The target is a bacterial anti-sigma factor antagonist.

Target sequence: MSLQITSSQSDAGVMIKLTGTVDTKTAPDLLLKLTELDLPSLSELKVDMHEMTFMSSAGLRALLFAKQKMDQNSTLIVYGACDGVVDTIKKTGLTQAIVISEE

Starting binder sequence: SPEEEEERKKRIVLRAARYFISDNGSISEDKVDLLAEMIKVFKAPSAVDAVVREFRERGLDDAERYFRRLIAEN

Predicted complex (target, then binder):
């Protein structure tokens, strides 16, 4: 299983695009990429998941970690997550920290 | 009120704990990691004892021990 992560500027901050799988083996790569960003300075972080095949709880934890480091008024937005990831985020109350875009 | 907000945060964490356990009657370490992070991020310290109770009542001794270690390491 592999994970490719790319980043680019967005209108309000940074967008990262996830391709492949975020599981116990690749979640550290996601976390490392997130810590390379100047998280406290971002008003917005967009996470494009359209090409992601799977995200485990370890991946969701990495996103929560990133949100904790961001300013309290900032936004972490997820795009293109599959139904399973969306369902988990909603049913566990992670929407307190993660905004789900409908695309 | 602050008390109502703390109770709401506790309920959210408990809902997540029950959701993760219900998948097969057990809980993996990565989901316990996520619960501990949720308590930290949502600032819901009152959820700690409630989650411990859920693990204990279900006989999930390893999960309880691991969870307590994560909370203590804060």
């Amino acid at each position: 299983m592999s994970l490719q992560i790319t980043s680019s500027q967005s209108d309000a901050g940074v967008m990262i695009k996830l391709t492949g799988t975020v599981d116990t083996k690749t979640a550290p790569d996601l976390l490392l990429k997130l810590t390379e960003l100047d998280l406290p300075s971002l008003s917005e972080l967009k996470v494009d998941m359209h090409e992601m095949t799977f995200m485990s709880s370890a991946g969701l934890r990495a996103l929560l970690f990133a949100k904790q480091k961001m300013d309290q008024n900032s936004t972490l937005i997820v795009y293109g997550a599959c139904d399973g990831v969306v369902d988990t985020i909603k049913k566990t109350g992670l929407t307190q920290a993660i905004v789900i875009s409908e695309e | 009120s602050p008390e109502e907000e703390e109770e709401r945060k506790k309920r959210i964490v408990l809902r997540a704990a029950r959701y993760f356990i219900s998948d097969n009657g057990s809980i993996s370490e990565d989901k316990v990691d996520l619960l501990a992070e949720m308590i930290k991020v949502f600032k819901a310290p009152s959820a700690v004892d409630a989650v411990v109770r859920e693990f204990r009542e279900r006989g999930l001794d390893d999960a309880e021990r691991y969870f307590r270690r994560l909370i203590a390491e804060n």

All structures and changes in binding described here are computed, not measured.

The K31E design is compared with the starting binder, the first incumbent, and its predicted binding is far better. K31, in the binder's second helix, only grazes target S57, whereas E31 makes a backbone hydrogen bond with it. Binder D30 also trades its packing against S57 for a backbone hydrogen bond and gains a hydrogen bond to target T24, while binder Y19 gains one to target T88. A backbone bond needs no particular side chain, so the benefit may come from the binder settling more closely into place. K31E is carried forward.

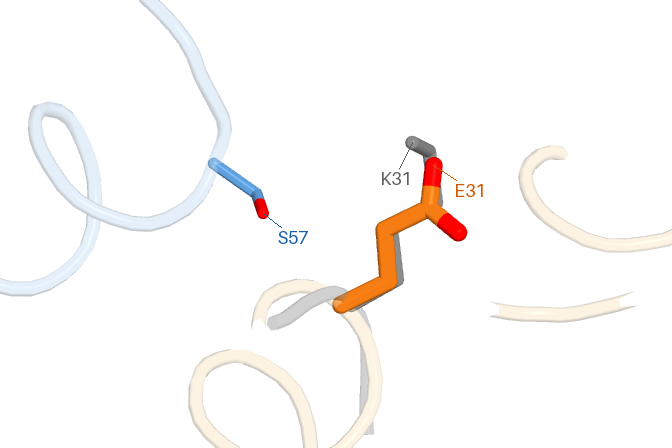
K31E is shown beside target S57, with the old side chain gray, the new one orange and target residues blue, as in all the close-ups. Here and below, any dashes link polar atoms that lie close in one sampled model; a bond that most other predictions lack is treated as absent in the text.

If Y19R goes ahead, the incumbent is expected to remain much the better binder. Y19, in the binder's first helix, hydrogen-bonds to target T88 and rests against T88, K91 and T92. With arginine there, the complex cannot be modelled reliably. The likely cost is the loss of a broad aromatic surface, perhaps compounded by a positive charge beside target K91. Y19 stays.

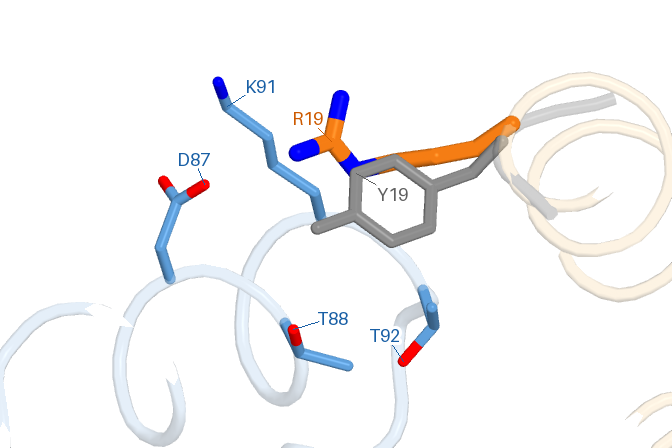
The Y19R variant is laid onto the incumbent's pose, with target D87, T88, K91 and T92.

As a result of F42R, much of the predicted affinity for the target is lost. F42, in the binder's second helix, lies against target L94 and Q96, and the arginine design finds no dependable placement. A flexible, charged side chain is probably a poor substitute for a ring covering the nonpolar L94. The replacement is dropped.

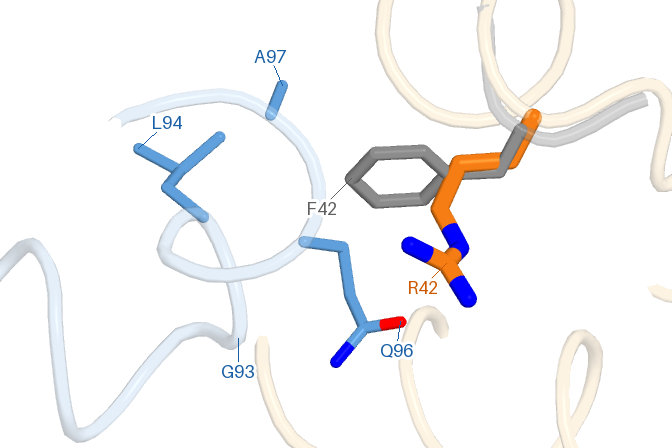
The F42R variant is overlaid on the incumbent's pose, alongside target G93, L94, Q96 and A97.

Set against the incumbent, the E37R design is predicted to bind far worse. Binder E37, in the second helix, lies along target R61 and L64. R37 keeps those contacts and adds a hydrogen bond to target Q68, and binder D33 forms a salt bridge with R61. The added contacts do not explain the decline. One possibility is that placing a positive charge against R61 costs more than the new bonds return. The incumbent stands.

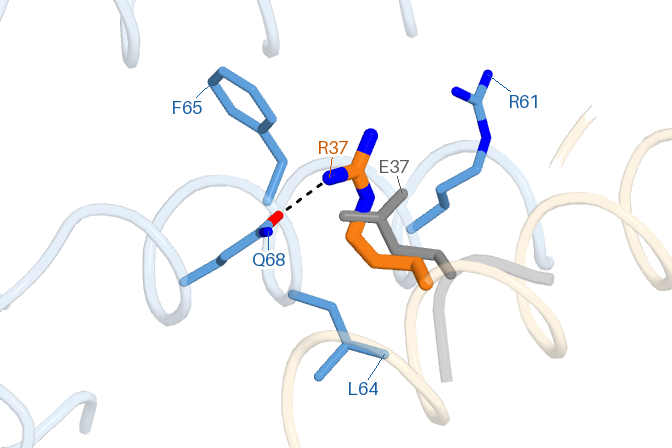
E37R is shown with target R61, L64, F65 and Q68.

With A16L in place, the design is predicted to fall well short of the incumbent. A16, in the binder's first helix, sits against target T92, and the leucine design yields no trustworthy arrangement of the two proteins. Alanine's methyl group permits a close approach, which suggests that leucine lacks room here. A16 is retained.

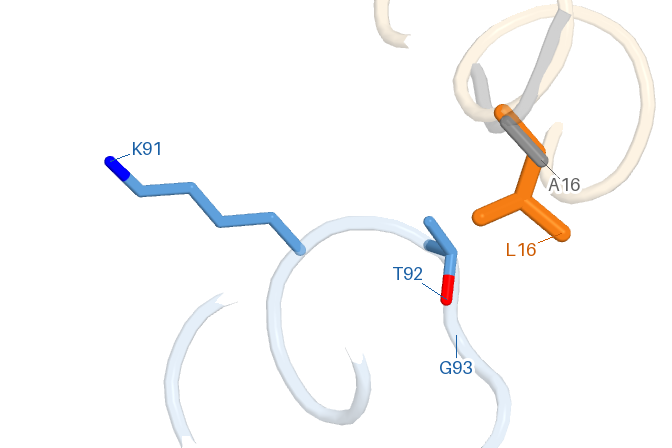
The A16L variant is placed on the incumbent's pose, near target K91, T92 and G93.

Y19E brings a large loss of predicted affinity. The binder adopts a different pose. In place of the tyrosine's contacts with target T88, K91 and T92, E19 touches target F65 and K69, forming a salt bridge and a backbone hydrogen bond with K69. These bonds belong to another, less favored arrangement, so they are no sign that the original site welcomes glutamate. As with arginine, the missing ring is a plausible cause, and the incumbent is kept.

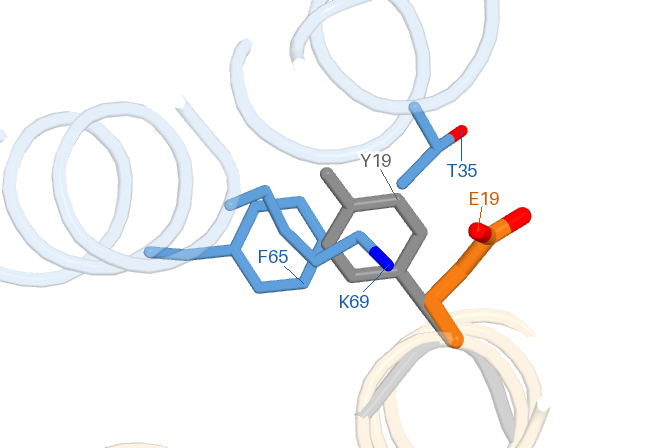
For Y19E, the earlier binder is laid onto the new pose, with target T35, F65 and K69.

The M38I design is weighed against the incumbent, and its modelled binding is much poorer. From the binder's second helix, M38 reaches target L64 and L94. Isoleucine is also hydrophobic, yet it leaves the binder's position uncertain. Shape seems to matter: methionine is long and flexible enough to fit against both leucines, while isoleucine is shorter and branches close to the backbone. M38 remains.

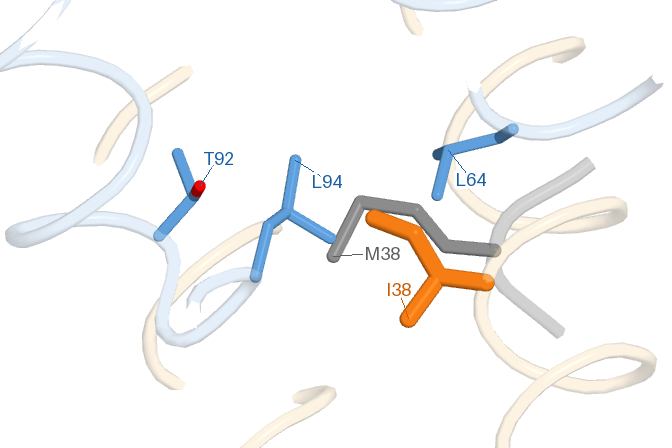
M38I is shown among target L64, T92 and L94.

Should Y19A be adopted, the incumbent is expected to be the stronger binder by a wide margin. Alanine removes both the ring that meets target T88, K91 and T92 and the hydroxyl available to bond with T88, and no reliable complex emerges. Since a small neutral residue fares badly, as both charged ones do, unwanted charge cannot be the whole explanation at binder position 19. The tyrosine itself appears to be needed, and it stays.

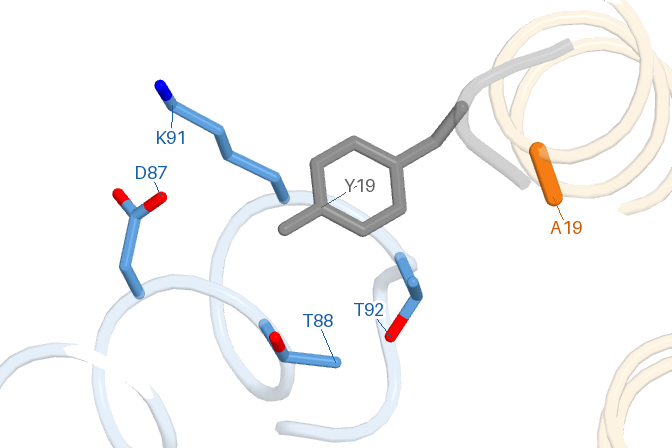
The Y19A variant is superimposed on the incumbent's pose, with target D87, T88, K91 and T92.

Through E37Y, predicted affinity for the target is gained. Y37 preserves the glutamate's contacts with target R61 and L64 and extends to F65. Elsewhere, binder Y19 gains a hydrogen bond to target D87 and binder F42 comes against L64, while binder I12 loses touch with target G93 and Q96, and binder D33 with R61. An aromatic ring can lie along an arginine and cover adjacent hydrophobic residues without bringing a like charge, which may be why tyrosine suits this position and arginine does not. This design, carrying K31E and E37Y, becomes the incumbent.

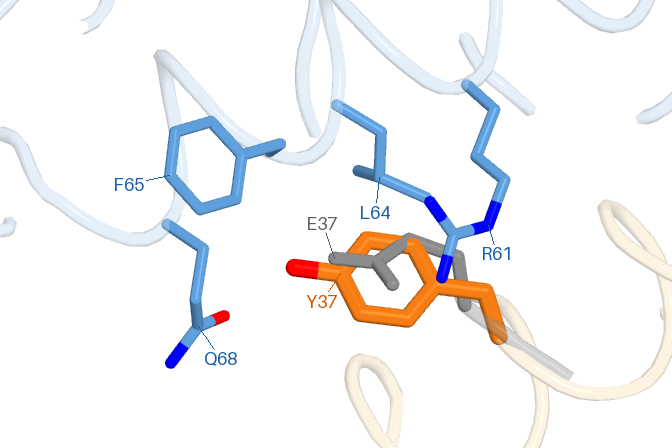
E37Y is shown with target R61, L64, F65 and Q68.

The S26T design is assessed against the new incumbent, and its predicted binding is about equivalent. Position 26 lies in a binder loop, where neither serine nor threonine has a lasting contact with the target. The extra methyl group apparently changes little, and the replacement is not carried forward.

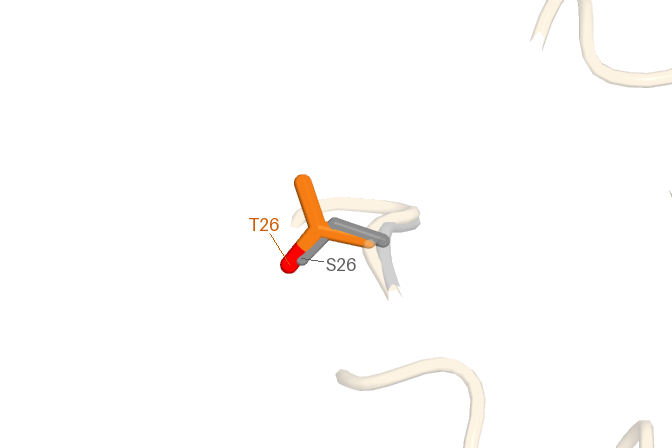
S26T is shown with no target residue close enough to draw.

If R15T is made, the incumbent is predicted to be the far better binder. R15, in the binder's first helix, lies against target K91 and hydrogen-bonds to the backbone of K90 and K91. T15 only brushes K91, and binder F42 also loses its contact with target L94. Arginine can donate hydrogen bonds to backbone carbonyls at a distance, and threonine is presumably too short to do the same. R15 is kept.

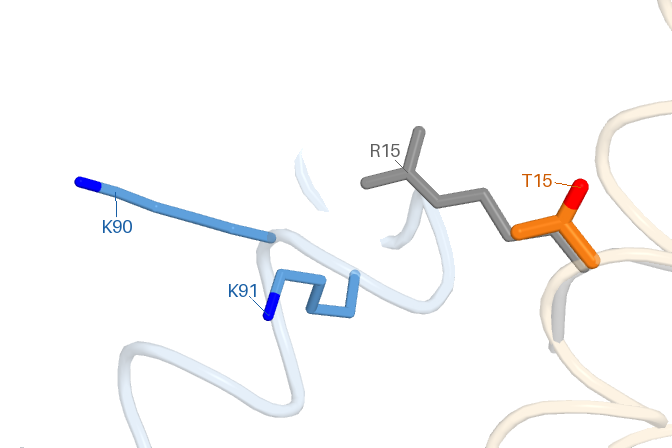
R15T is shown next to target K90 and K91.

As a result of V41S, computed affinity drops sharply. V41, in the binder's second helix, nestles against target L64 and Q68, whereas the serine design has no well-defined bound position. Serine is smaller and polar, so it probably fails to cover L64 as valine's methyl groups do. The incumbent is unchanged.

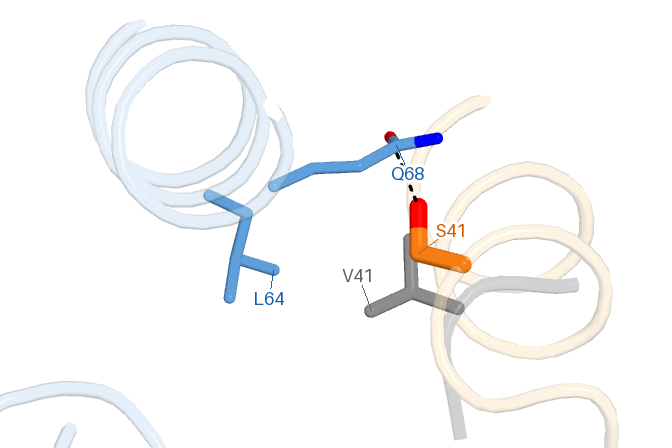
V41S is shown with target L64 and Q68.

Compared with the incumbent, the A16I design is predicted to bind much more weakly. The snug contact between binder A16 and target T92 gives way to a complex that cannot be placed with any certainty. Isoleucine arranges its bulk differently from leucine but fares similarly, supporting the inference that space is tight. The replacement is set aside.

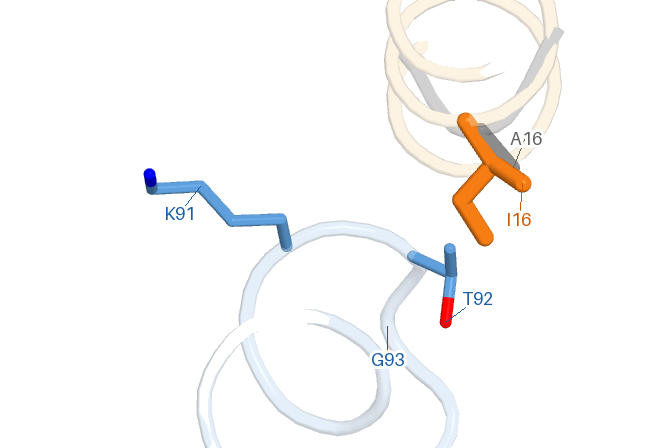
The A16I variant is laid onto the incumbent's pose, beside target K91, T92 and G93.

If A16P goes ahead, the incumbent is expected to stay far in front as a binder. Again no dependable pose replaces the one in which A16 meets target T92. Proline is fairly compact, but it lacks a backbone amide hydrogen and tends to bend a helix. Together, the replacements at binder position 16 suggest a need for a residue that is both small and comfortable in a helix. Alanine stays.

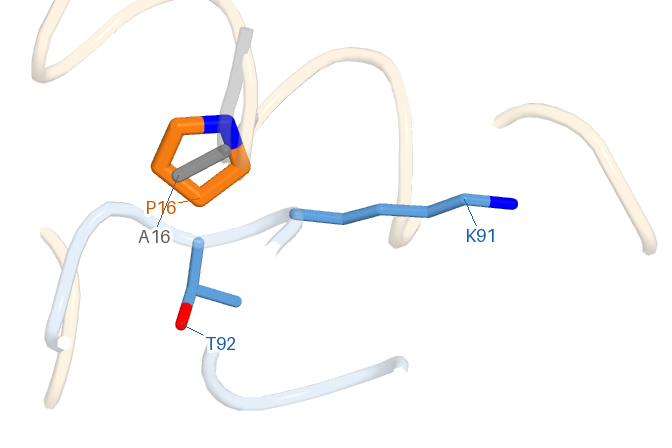
A16P is shown near target K91 and T92.

With N74Q, predicted affinity rises. Position 74 is the binder's C-terminal residue, outside the helices, and neither asparagine nor the slightly longer glutamine holds a contact with the target. The contacts offer no explanation for the gain. N74Q joins K31E and E37Y in the new incumbent.

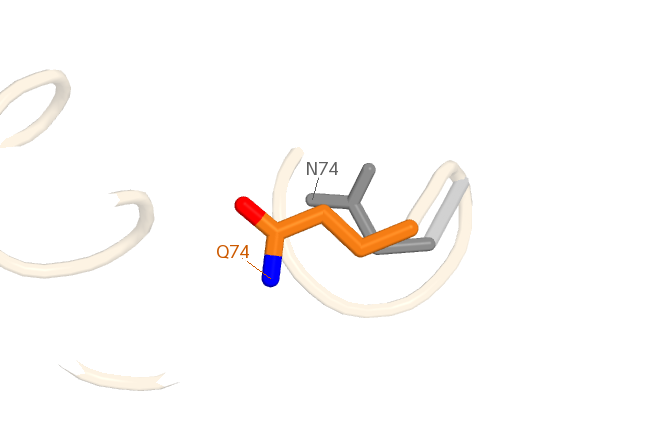
N74Q is shown with no target residue in drawing range.

The V52A design is compared with this incumbent, and its modelled binding comes out much the same. V52 sits in the binder's third helix and has no persistent contact with the target, nor does A52. The interface seems indifferent to this trimming, and the incumbent keeps its valine.

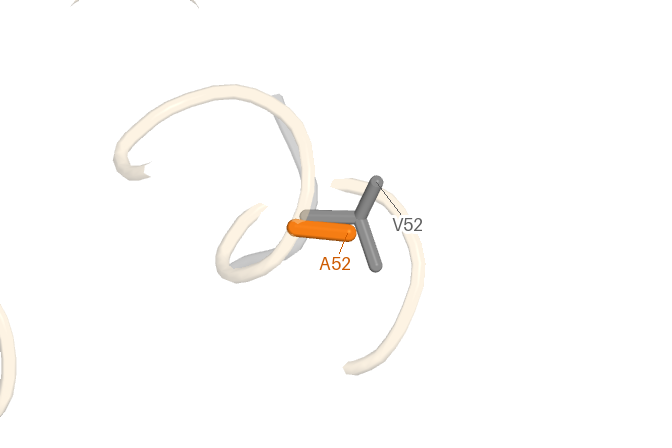
V52A is shown without target residues, as none lies close enough.

Should N24D be introduced, the incumbent is predicted to remain the better binder by far. Neither N24 nor D24, in a binder loop, maintains contact with the target, so the contacts do not account for the loss. Turning an amide into a negative charge might disturb the loop between the two binding helices, but that is conjecture. N24 is retained.

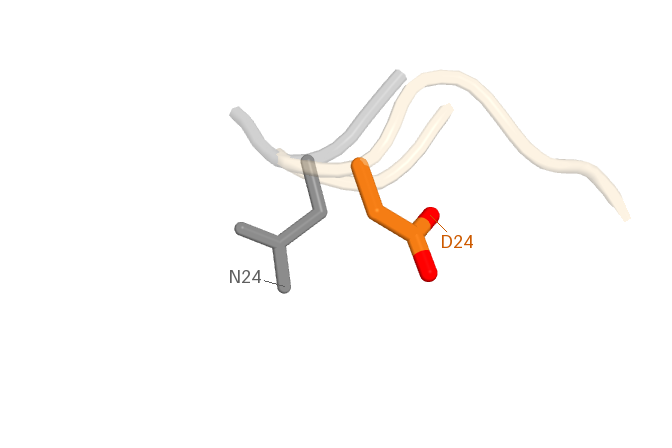
N24D is shown with no target residue near enough to include.

F42V causes a steep fall in predicted affinity. In the incumbent, binder F42 spans target L64, L94, Q96 and A97, and with valine the binding geometry becomes uncertain. Valine is nonpolar but small, while the arginine tried earlier is large but charged. Both results fit a site that calls for size and hydrophobicity together. F42 stays.

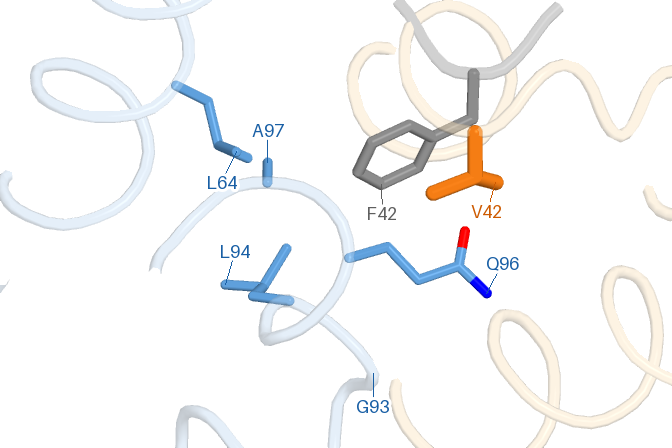
F42V is shown with target L64, G93, L94, Q96 and A97.

Measured against the incumbent in the predictions, the D30H design binds far worse. D30, in the binder's second helix, hydrogen-bonds to target T24, touches T24 and A58, and makes a backbone hydrogen bond with S57. Histidine leaves no credible model of the complex. Its bulkier, mostly neutral ring probably cannot reproduce the fit of a short carboxylate at the start of this target helix. The replacement is dropped.

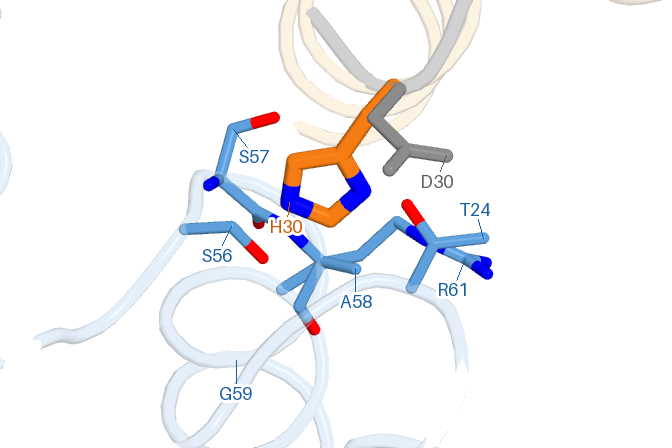
The D30H variant is overlaid on the incumbent's pose, with target T24, S56, S57, A58, G59 and R61.

The best design overall carries K31E, E37Y and N74Q. It is predicted to bind far better than the starting binder, and its interface is modelled with confidence.

Final binder sequence: SPEEEEERKKRIVLRAARYFISDNGSISEDEVDLLAYMIKVFKAPSAVDAVVREFRERGLDDAERYFRRLIAEQ

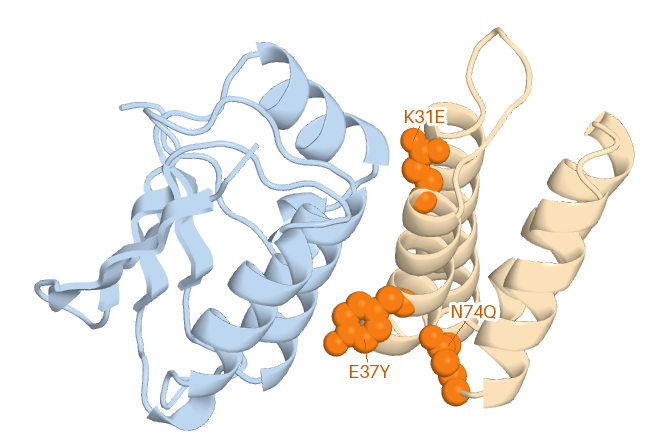
The final complex shows the target in pale blue and the binder in pale orange, with side chains that differ from the start as orange spheres.

For this target, the predictions favor two binder helices with closely fitted side chains. The first addresses the target's D87 to T92 stretch. It needs a long hydrogen-bond donor, R15, to reach the backbone of K91; a small helix-forming residue, A16, against T92; and a tyrosine, Y19, to cover T88, K91 and T92 while bonding to D87 and T88. Binder F20 also meets T92, though it is untested.

The second helix covers the target's hydrophobic surface around L64, F65 and L94. Here the predictions favor an aromatic Y37, a flexible nonpolar M38, a compact nonpolar V41 and a large hydrophobic ring at F42. At the helix's other end, they favor the acidic pair D30 and E31 by target T24 and S57. Binder D33 and L34, also untested, lie against target R61.

The predictions argue against bulk or proline at binder position 16, removing the rings at 19 or 42, shortening 15, arginine at 37, isoleucine at 38, serine at 41 and histidine at 30. Away from the interface, they prefer N24 to aspartate and Q74 to asparagine, for reasons the contacts do not reveal. Extra hydrogen bonds or salt bridges do not by themselves promise better predicted binding, especially when they come with a like charge beside target R61 or a displaced binder.